User: What chemical problem does this site on an RpiR family transcriptional regulator from Bacillota pose for a helical minibinder?

Target sequence: MNTVLSLIIMISQNTIRKDNMNFIASYIIDHLYEIDAMSIKTLAENCYTSTTSIIKFCQLIGFDTYAEFKKYLYSSLETRKEQLTKKCQNLQIEDLFNKIELFSQDSLDKQDLYQSVQKIVNMIIQKRSIHFYGAVFPLALVESFSEDMAIMKVPVHVHQTPFDQIDLQSNEAVNIIVTLTGRFIELNKEGFQQLCQLHQDIVLISQEVSDLKEIALQLTLPHTMNSDYDDILYILLLDLIKLSYYQFYHEHFEQRF

Starting binder: SKKEELEEKADELIKRIRRADANGASDYEIRLLLYELSMTYMLLAASDDDEEKIKKFRESMGW

The two are predicted to dock like this:
């Protein structure tokens, strides 16, 4: 875990209210590798705010100056790249399938799951941005995934309140709805309809099969014994997506990651 | 106001997370604090918005 990057991701998620801090955080996530070369004046201009607000943001997350923040962010990104490379080089897709199958009550169609994951990864390759929607608890589990995707230059935005107005700029993103029972969609029909009207790529992750035509792809999670390991299965699925995207990212950027 | 109290709580949680990290807190401890921050942001959203939408949201959460 990179705690500072985690805090920036969390601060960006407070999208409901007036706080310039969430917009600054969101901008930093979207331009993560450009911040080191960016002056405080330029960052303030790009965030439509003052240099005083940028200093307040740095102080909020424990840095006395913007220069101190920039140095820490750059160093932590380099450290996280190395950790991500080691993790992904030591993991095999087959090992993740075996772990998912271990926790599943039912037999797993590995070929179907693999094809669904590859479709999601292809959407991410095209859009280079992800928006998650769902109840607070399932969305709290995407934090590690969000850090790793951001390191691979795919910003992830998490919408914790289901009644938020849908951001129209998200039409250039993969929109992932996480709901185990389907209840999130039922209780948020207006927001779901707005997403559908924008002709966005909509992915559903749930344990319930949906026949909604608006869903571009549904990835159905297996059930676990008494739902005791649902959270673990979800994390393993996110690891499948991340590892599959890492293989594309590594192959096309020819860096140590 | 309630909104101001929740905003102050969220900022204090951020500071608490940074202090815990500097003091060598585990990933588990940091994750619990991040979860509390997430809940504080949800309550902050509820303080300003449509009461009917907030009620439906709480029902979807079992809250």
């Amino acid at each position: 875990m990179n705690t500072v990057l985690s805090l920036i991701i969390m601060i960006s998620q407070n999208t409901i209210r007036k706080d310039n801090m969430n917009f600054i955080a969101s901008y930093i996530i979207d331009h993560l590798y450009e911040i080191d070369a960016m002056s405080i004046k330029t960052l303030a201009e790009n965030c439509y705010t003052s240099t005083t607000s940028i200093i307040k943001f740095c102080q909020l997350i424990g840095f006395d100056t913007y220069a101190e923040f920039k140095k820490y962010l750059y160093s932590s990104l380099e450290t996280r790249k190395e950790q991500l490379t080691k993790k992904c080089q030591n993991l095999q897709i087959e090992d993740l399938f075996n772990k998912i199958e271990l926790f599943s009550q039912d037999s797993l169609d590995k070929q179907d799951l693999y094809q669904s994951v590859q479709k999601i990864v292809n959407m991410i390759i095209q859009k280079r941005s992800i928006h998650f929607y769902g109840a607070v608890f399932p969305l709290a589990l995407v934090e590690s995934f969000s850090e790793d995707m951001a390191i691979m230059k795919v910003p992830v935005h998490v919408h914790q309140t289901p009644f938020d107005q849908i951001d129209l700029q998200s039409n250039e993103a993969v929109n992932i709805i996480v709901t185990l029972t389907g209840r999130f969609i039922e209780l948020n029909k207006e927001g779901f309809q707005q997403l559908c009207q924008l002709h966005q790529d909509i992915v559903l992750i749930s344990q319930e099969v949906s026949d909604l035509k608006e869903i571009a792809l549904q990835l159905t999670l297996p059930h676990t014994m008494n739902s005791d390991y649902d959270d673990i299965l979800y994390i393993l699925l996110l690891d499948l997506i991340k590892l599959s995207y890492y293989q594309f990212y590594h192959e096309h950027f020819e860096q140590r990651f | 106001s309630k909104k101001e109290e929740l905003e102050e709580k969220a900022d204090e949680l951020i500071k608490r997370i940074r202090r815990a990290d500097a003091n060598g807190a585990s990933d588990y401890e940091i994750r619990l604090l991040l979860y509390e921050l997430s809940m504080t942001y949800m309550l902050l959203a509820a303080s300003d918005d449509d009461e009917e939408k907030i009620k439906k949201f709480r029902e979807s959460m079992g809250w």

Model: The site mixes greasy helical surfaces with loops bearing polar groups. A binder has to cover the former while replacing the hydrogen bonds to water that it strips from the latter. All structures and outcomes here are model predictions, untested by experiment.

User: Does the first step, S38Y with M42S on the binder's second helix, disrupt association?

Model: No, predicted association is greatly promoted, and this becomes the running best. Ser38 only hydrogen-bonds to the target's Gln160. Tyr38 keeps that bond, adds one to Val136's backbone and nestles among Met10, Val136, Leu139 and Ala140. Binder position 42 trades contact with Val136 for a bond to Gln160. The ring plausibly fills a hydrophobic gap, though neither edit is isolated.

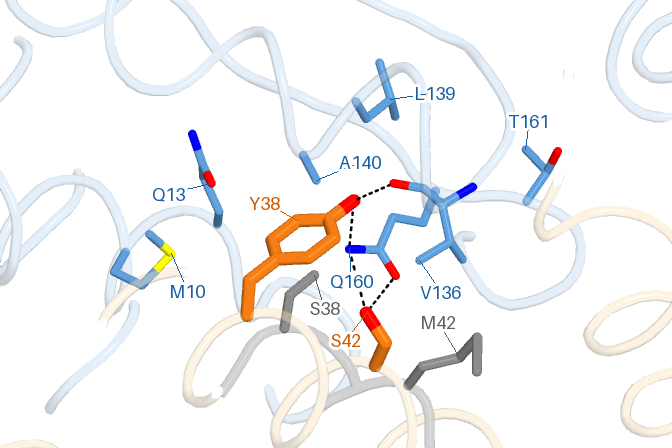
S38Y and M42S near target Met10, Val136 and Gln160, with old side chains gray, new ones orange and target residues blue. The close-ups each come from a single predicted structure, whose polar contacts are dashed; the text follows the consensus of the predictions, so the two can differ.

User: Does D11A, on the first helix, push affinity up or down?

Model: Down, by prediction, so Asp11 stays. It grazes the target's Leu60, while alanine makes no lasting contact. So faint a touch hardly explains the drop.

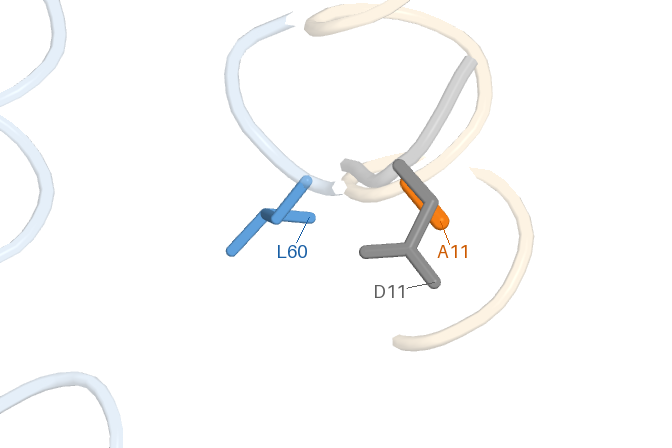
D11A beside target Leu60.

User: How does W63D, at the binder's tail, alter the interaction?

Model: The modelled interaction is enhanced, and the edit is kept. Tryptophan lies against target residues including Pro138, Leu141 and Tyr234. Aspartate instead hydrogen-bonds to Thr179, Thr181 and the backbone from Leu180 to Phe184. This loop probably cradles a carboxylate much as such loops hold phosphate.

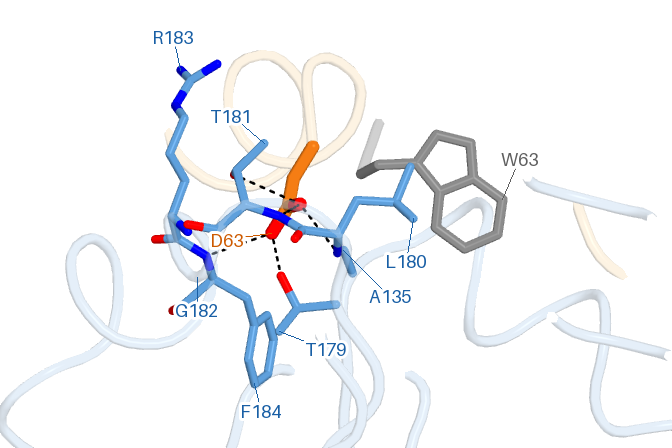
W63D with target residues Thr179 through Phe184.

User: Does D11I tend to improve or spoil binding?

Model: It is predicted to spoil it and is dropped. In the current model, the binder's Asp11 forms a salt bridge with the target's Arg17. Isoleucine still meets Leu60 but cannot pair with a charge, which may explain alanine's result too.

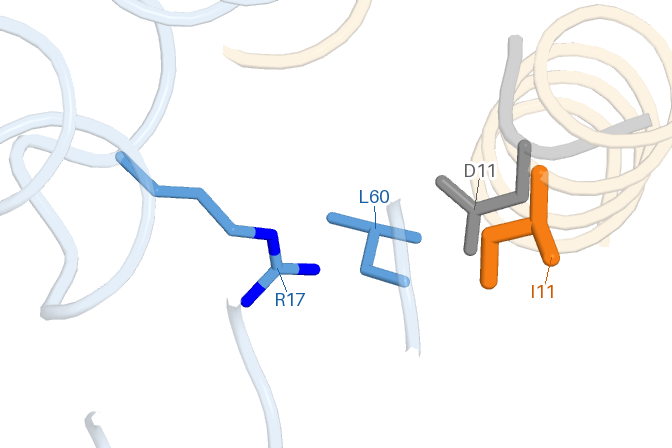
D11I near target Arg17 and Leu60.

User: Any binding penalty from M61F with D63Y?

Model: Yes, a predicted penalty, so neither is kept. Like methionine, Phe61 contacts the target's Val136 and Phe137, and it adds a backbone hydrogen bond. Tyr63 rests against Pro138 and Arg183 but forfeits aspartate's hydrogen bonds, the likelier cause.

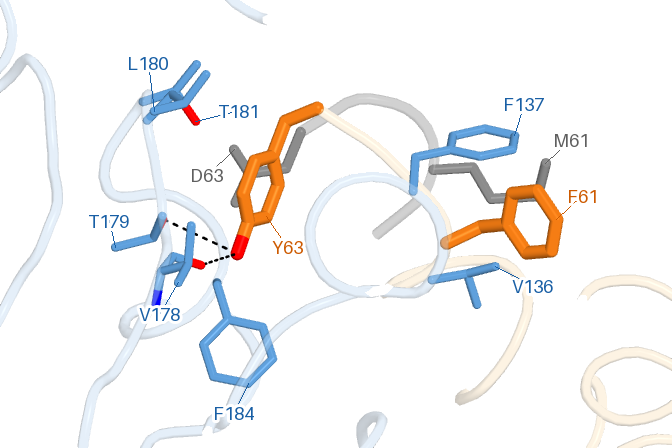
M61F and D63Y near target Val136, Phe137 and Thr181.

User: If the running best acquires D27T and M39Q, which way does binding move?

Model: Sharply downward in the model, and both are discarded. The binder's Asp27 hydrogen-bonds to the backbone of target Met1, a residue threonine merely brushes. Met39 covers the target's Val136 and Phe137, a greasy patch that polar glutamine abandons. Either loss could be responsible.

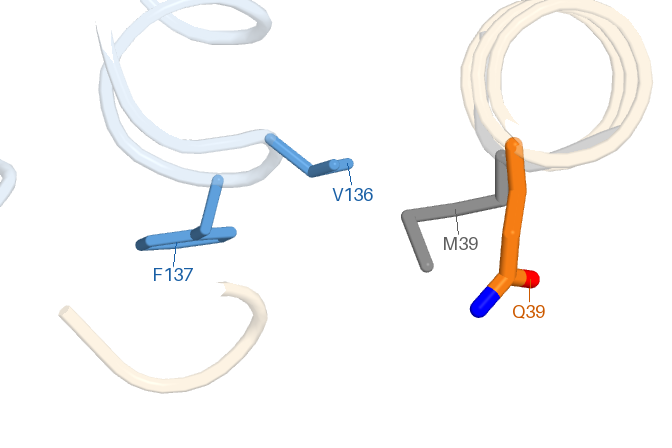
M39Q beside target Val136 and Phe137.

User: Does K3R, near the binder's N-terminus, disrupt association?

Model: No, predicted association is essentially unaffected, and Lys3 stays. Lysine skims the target's Ile16. Arginine bonds to that residue's backbone but sits near the positive Lys18, so attraction and repulsion may cancel.

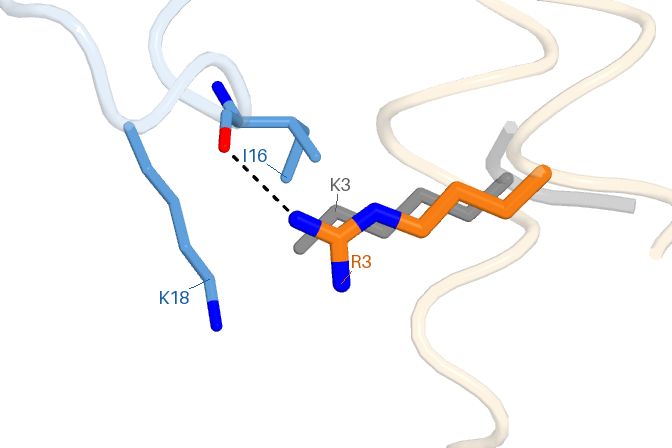
K3R near target Ile16 and Lys18.

User: What is your view of F57Y, on the third helix: affinity up or down?

Model: Predicted affinity goes down, so Phe57 remains. Both rings touch the target's Val136, leaving no clear local explanation. The added hydroxyl finds no partner on the target and may be costly to bury.

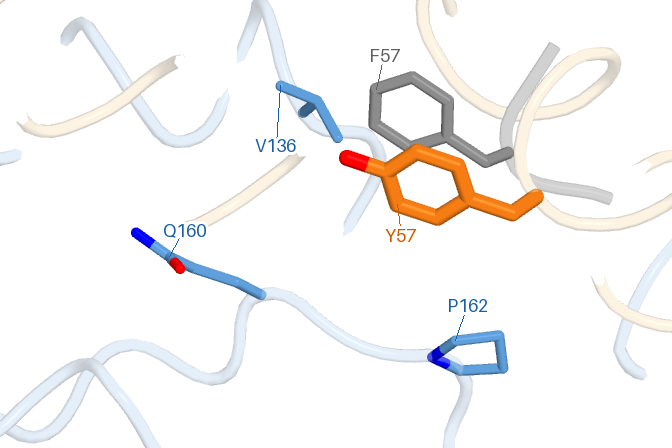
F57Y near target Val136, Gln160 and Pro162.

User: State how Y41D alters the interaction.

Model: The computed interaction is diminished, and Tyr41 stays. Its ring spans the target's Met10, Ile11 and Asn14, whereas aspartate reaches only Ile16. A short, charged side chain probably covers this largely nonpolar surface poorly.

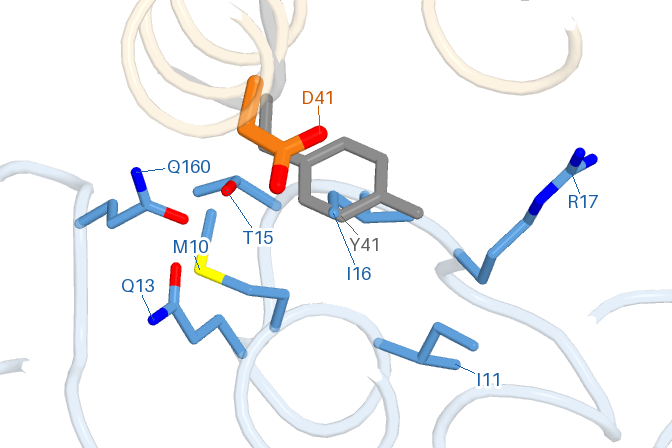
Y41D near target Met10, Ile11 and Ile16.

User: Would R18V with D21E improve or spoil binding?

Model: The pair is expected to spoil it and is set aside. The binder's Arg18 lies along the target's Leu7, Ile61 and Phe63, hydrogen-bonding to Thr3 and Ile61's backbone. Valine touches just Ile61 and Gly62. Glu21, like aspartate, bonds to target Thr3, and also reaches Tyr72. This step alone cannot separate their effects.

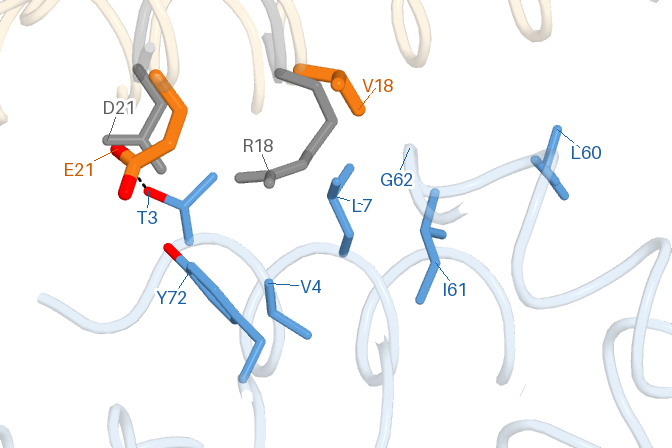
R18V and D21E near target Thr3, Ile61 and Tyr72.

User: Any penalty from D21E alone?

Model: None; it's a predicted bonus, and it joins the running best. Glutamate retains aspartate's bonds to the target's Thr3, while its extra methylene apparently lets it bond to Tyr72 and lean on Met1 and Asn2. That points to R18V as the previous step's liability.

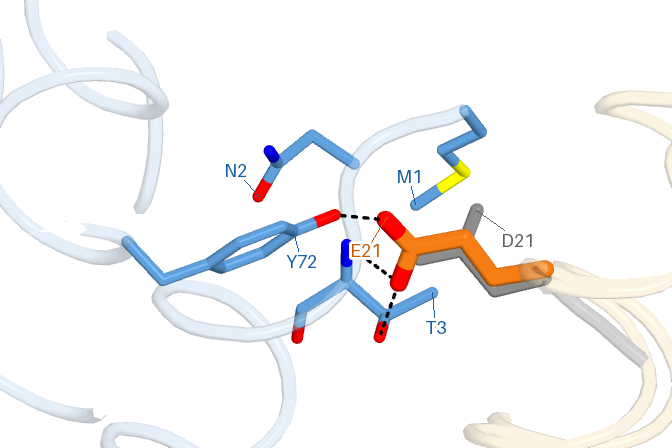
D21E with target Met1, Asn2, Thr3 and Tyr72.

User: Suppose the running best acquires E21G. Where does binding go?

Model: Steeply downward, by prediction, so Glu21 stays. Glycine loses the bonds to the target's Thr3 and Tyr72 and only grazes Met1 and Thr3. It may also loosen the binder's helix.

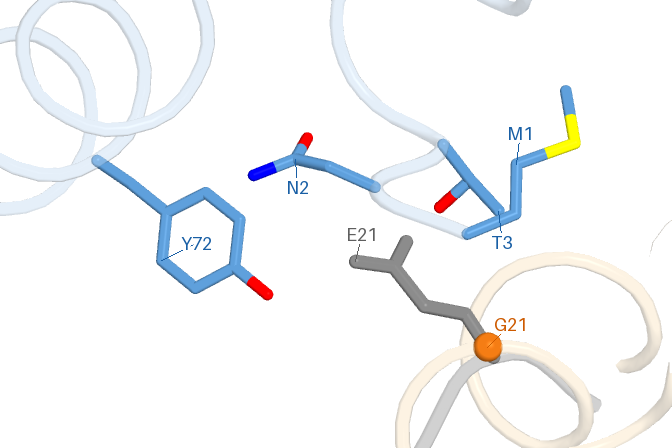
E21G with target Met1, Asn2, Thr3 and Tyr72.

User: Does D11I with G62F disrupt association?

Model: Yes, modelled association suffers, and neither is retained. The binder's Gly62 has no regular partner, while Phe62 reaches the target's Phe137. Ile11 again gives up the salt bridge to Arg17, and the new aromatic contact evidently fails to compensate.

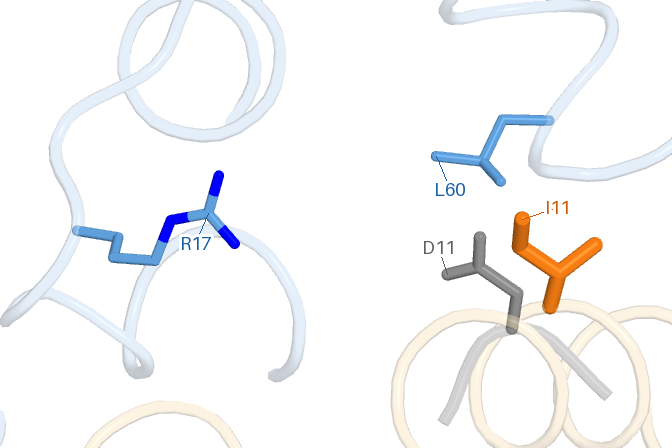
D11I beside target Arg17 and Leu60.

User: Does S42V send affinity up or down?

Model: Neither direction, the model suggests, so Ser42 stays. Valine adds contact with the target's Val136 and preserves the bond to Gln160. That bond uses the binder's backbone, which may explain the tolerance.

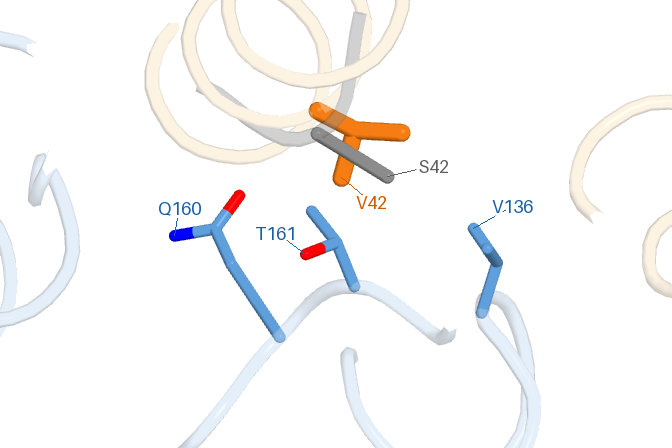
S42V near target Val136, Gln160 and Thr161.

User: How does Y41F with G62F alter the interaction?

Model: The predicted interaction is diminished, and both are left behind. Phe41 keeps tyrosine's contacts with the target's Met10 and Asn14 but loses Ile11. Phe62 again meets Phe137, while the binder's Asp63 loses touch with Ala135. Neither edit is tried alone, so the cause is uncertain.

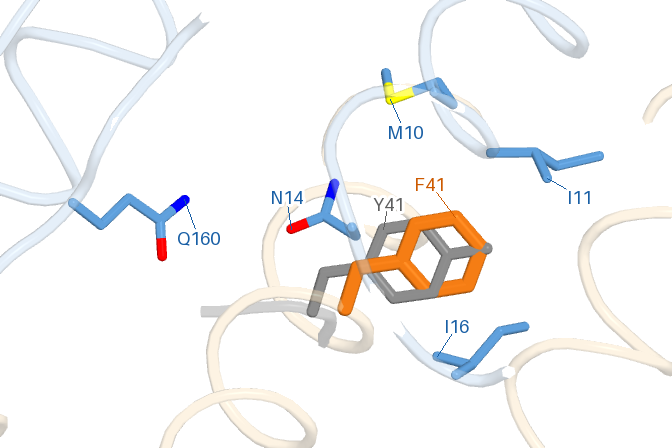
Y41F near target Met10, Ile11 and Asn14.

User: Does S42V with A45K tend to improve or spoil binding?

Model: It seems to do neither in the model, leaving the running best unchanged. Val42 touches the target's Val136 but here loses the bond to Gln160. Ala45 sits only lightly against the target, whereas lysine bonds to Gln160 and Gln13's backbone and forms a salt bridge with Asp164. Those gains may only repay the cost of immobilizing a flexible, hydrated side chain.

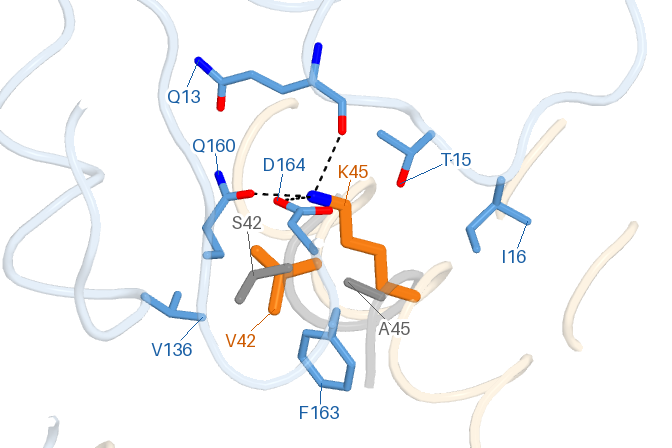
S42V and A45K near target Gln13, Val136, Gln160 and Asp164.

User: Which design is best overall?

Model: The one carrying D21E, S38Y, M42S and W63D. It is predicted to bind far better than the start, with a confidently modelled interface.

Final binder: SKKEELEEKADELIKRIRRAEANGASDYEIRLLLYELYMTYSLLAASDDDEEKIKKFRESMGD

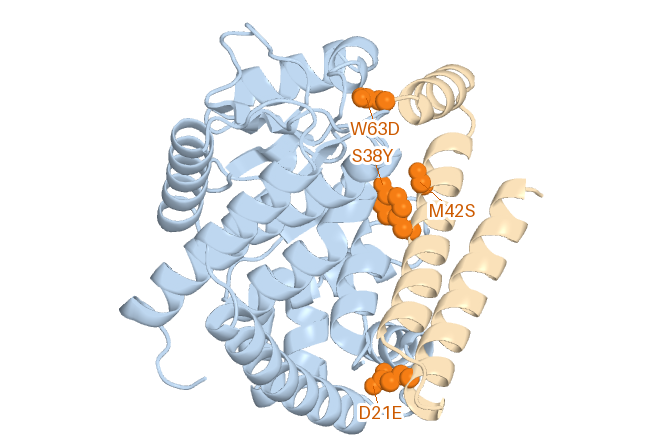
The final complex, with the target pale blue, the binder pale orange and side chains that differ from the start as orange spheres.

User: What does this target want from a binder?

Model: The predictions favor a hydrophobic center with precisely placed polar anchors. In the center, they favor binder Tyr38 between target Met10 and Ala140, alongside a small residue at 42, either serine or valine. They also favor Tyr41 over target Met10 and Ile11, and Phe57 against Val136. Binder Met39 and Asp27 look worth preserving, though they are only changed together.

For anchors, they favor acidic binder residues: Asp63 in the target's Thr179 to Phe184 loop, Glu21 reaching Thr3 and Tyr72, and Asp11 facing Arg17. The binder's Arg18 appears useful for combining a long nonpolar stem with a hydrogen-bonding tip.

They argue against swapping those anchors for hydrophobic residues or glycine, putting aspartate at binder position 41, or adding a hydroxyl at 57. Extra contacts alone, as at positions 3 and 45, bring no predicted gain.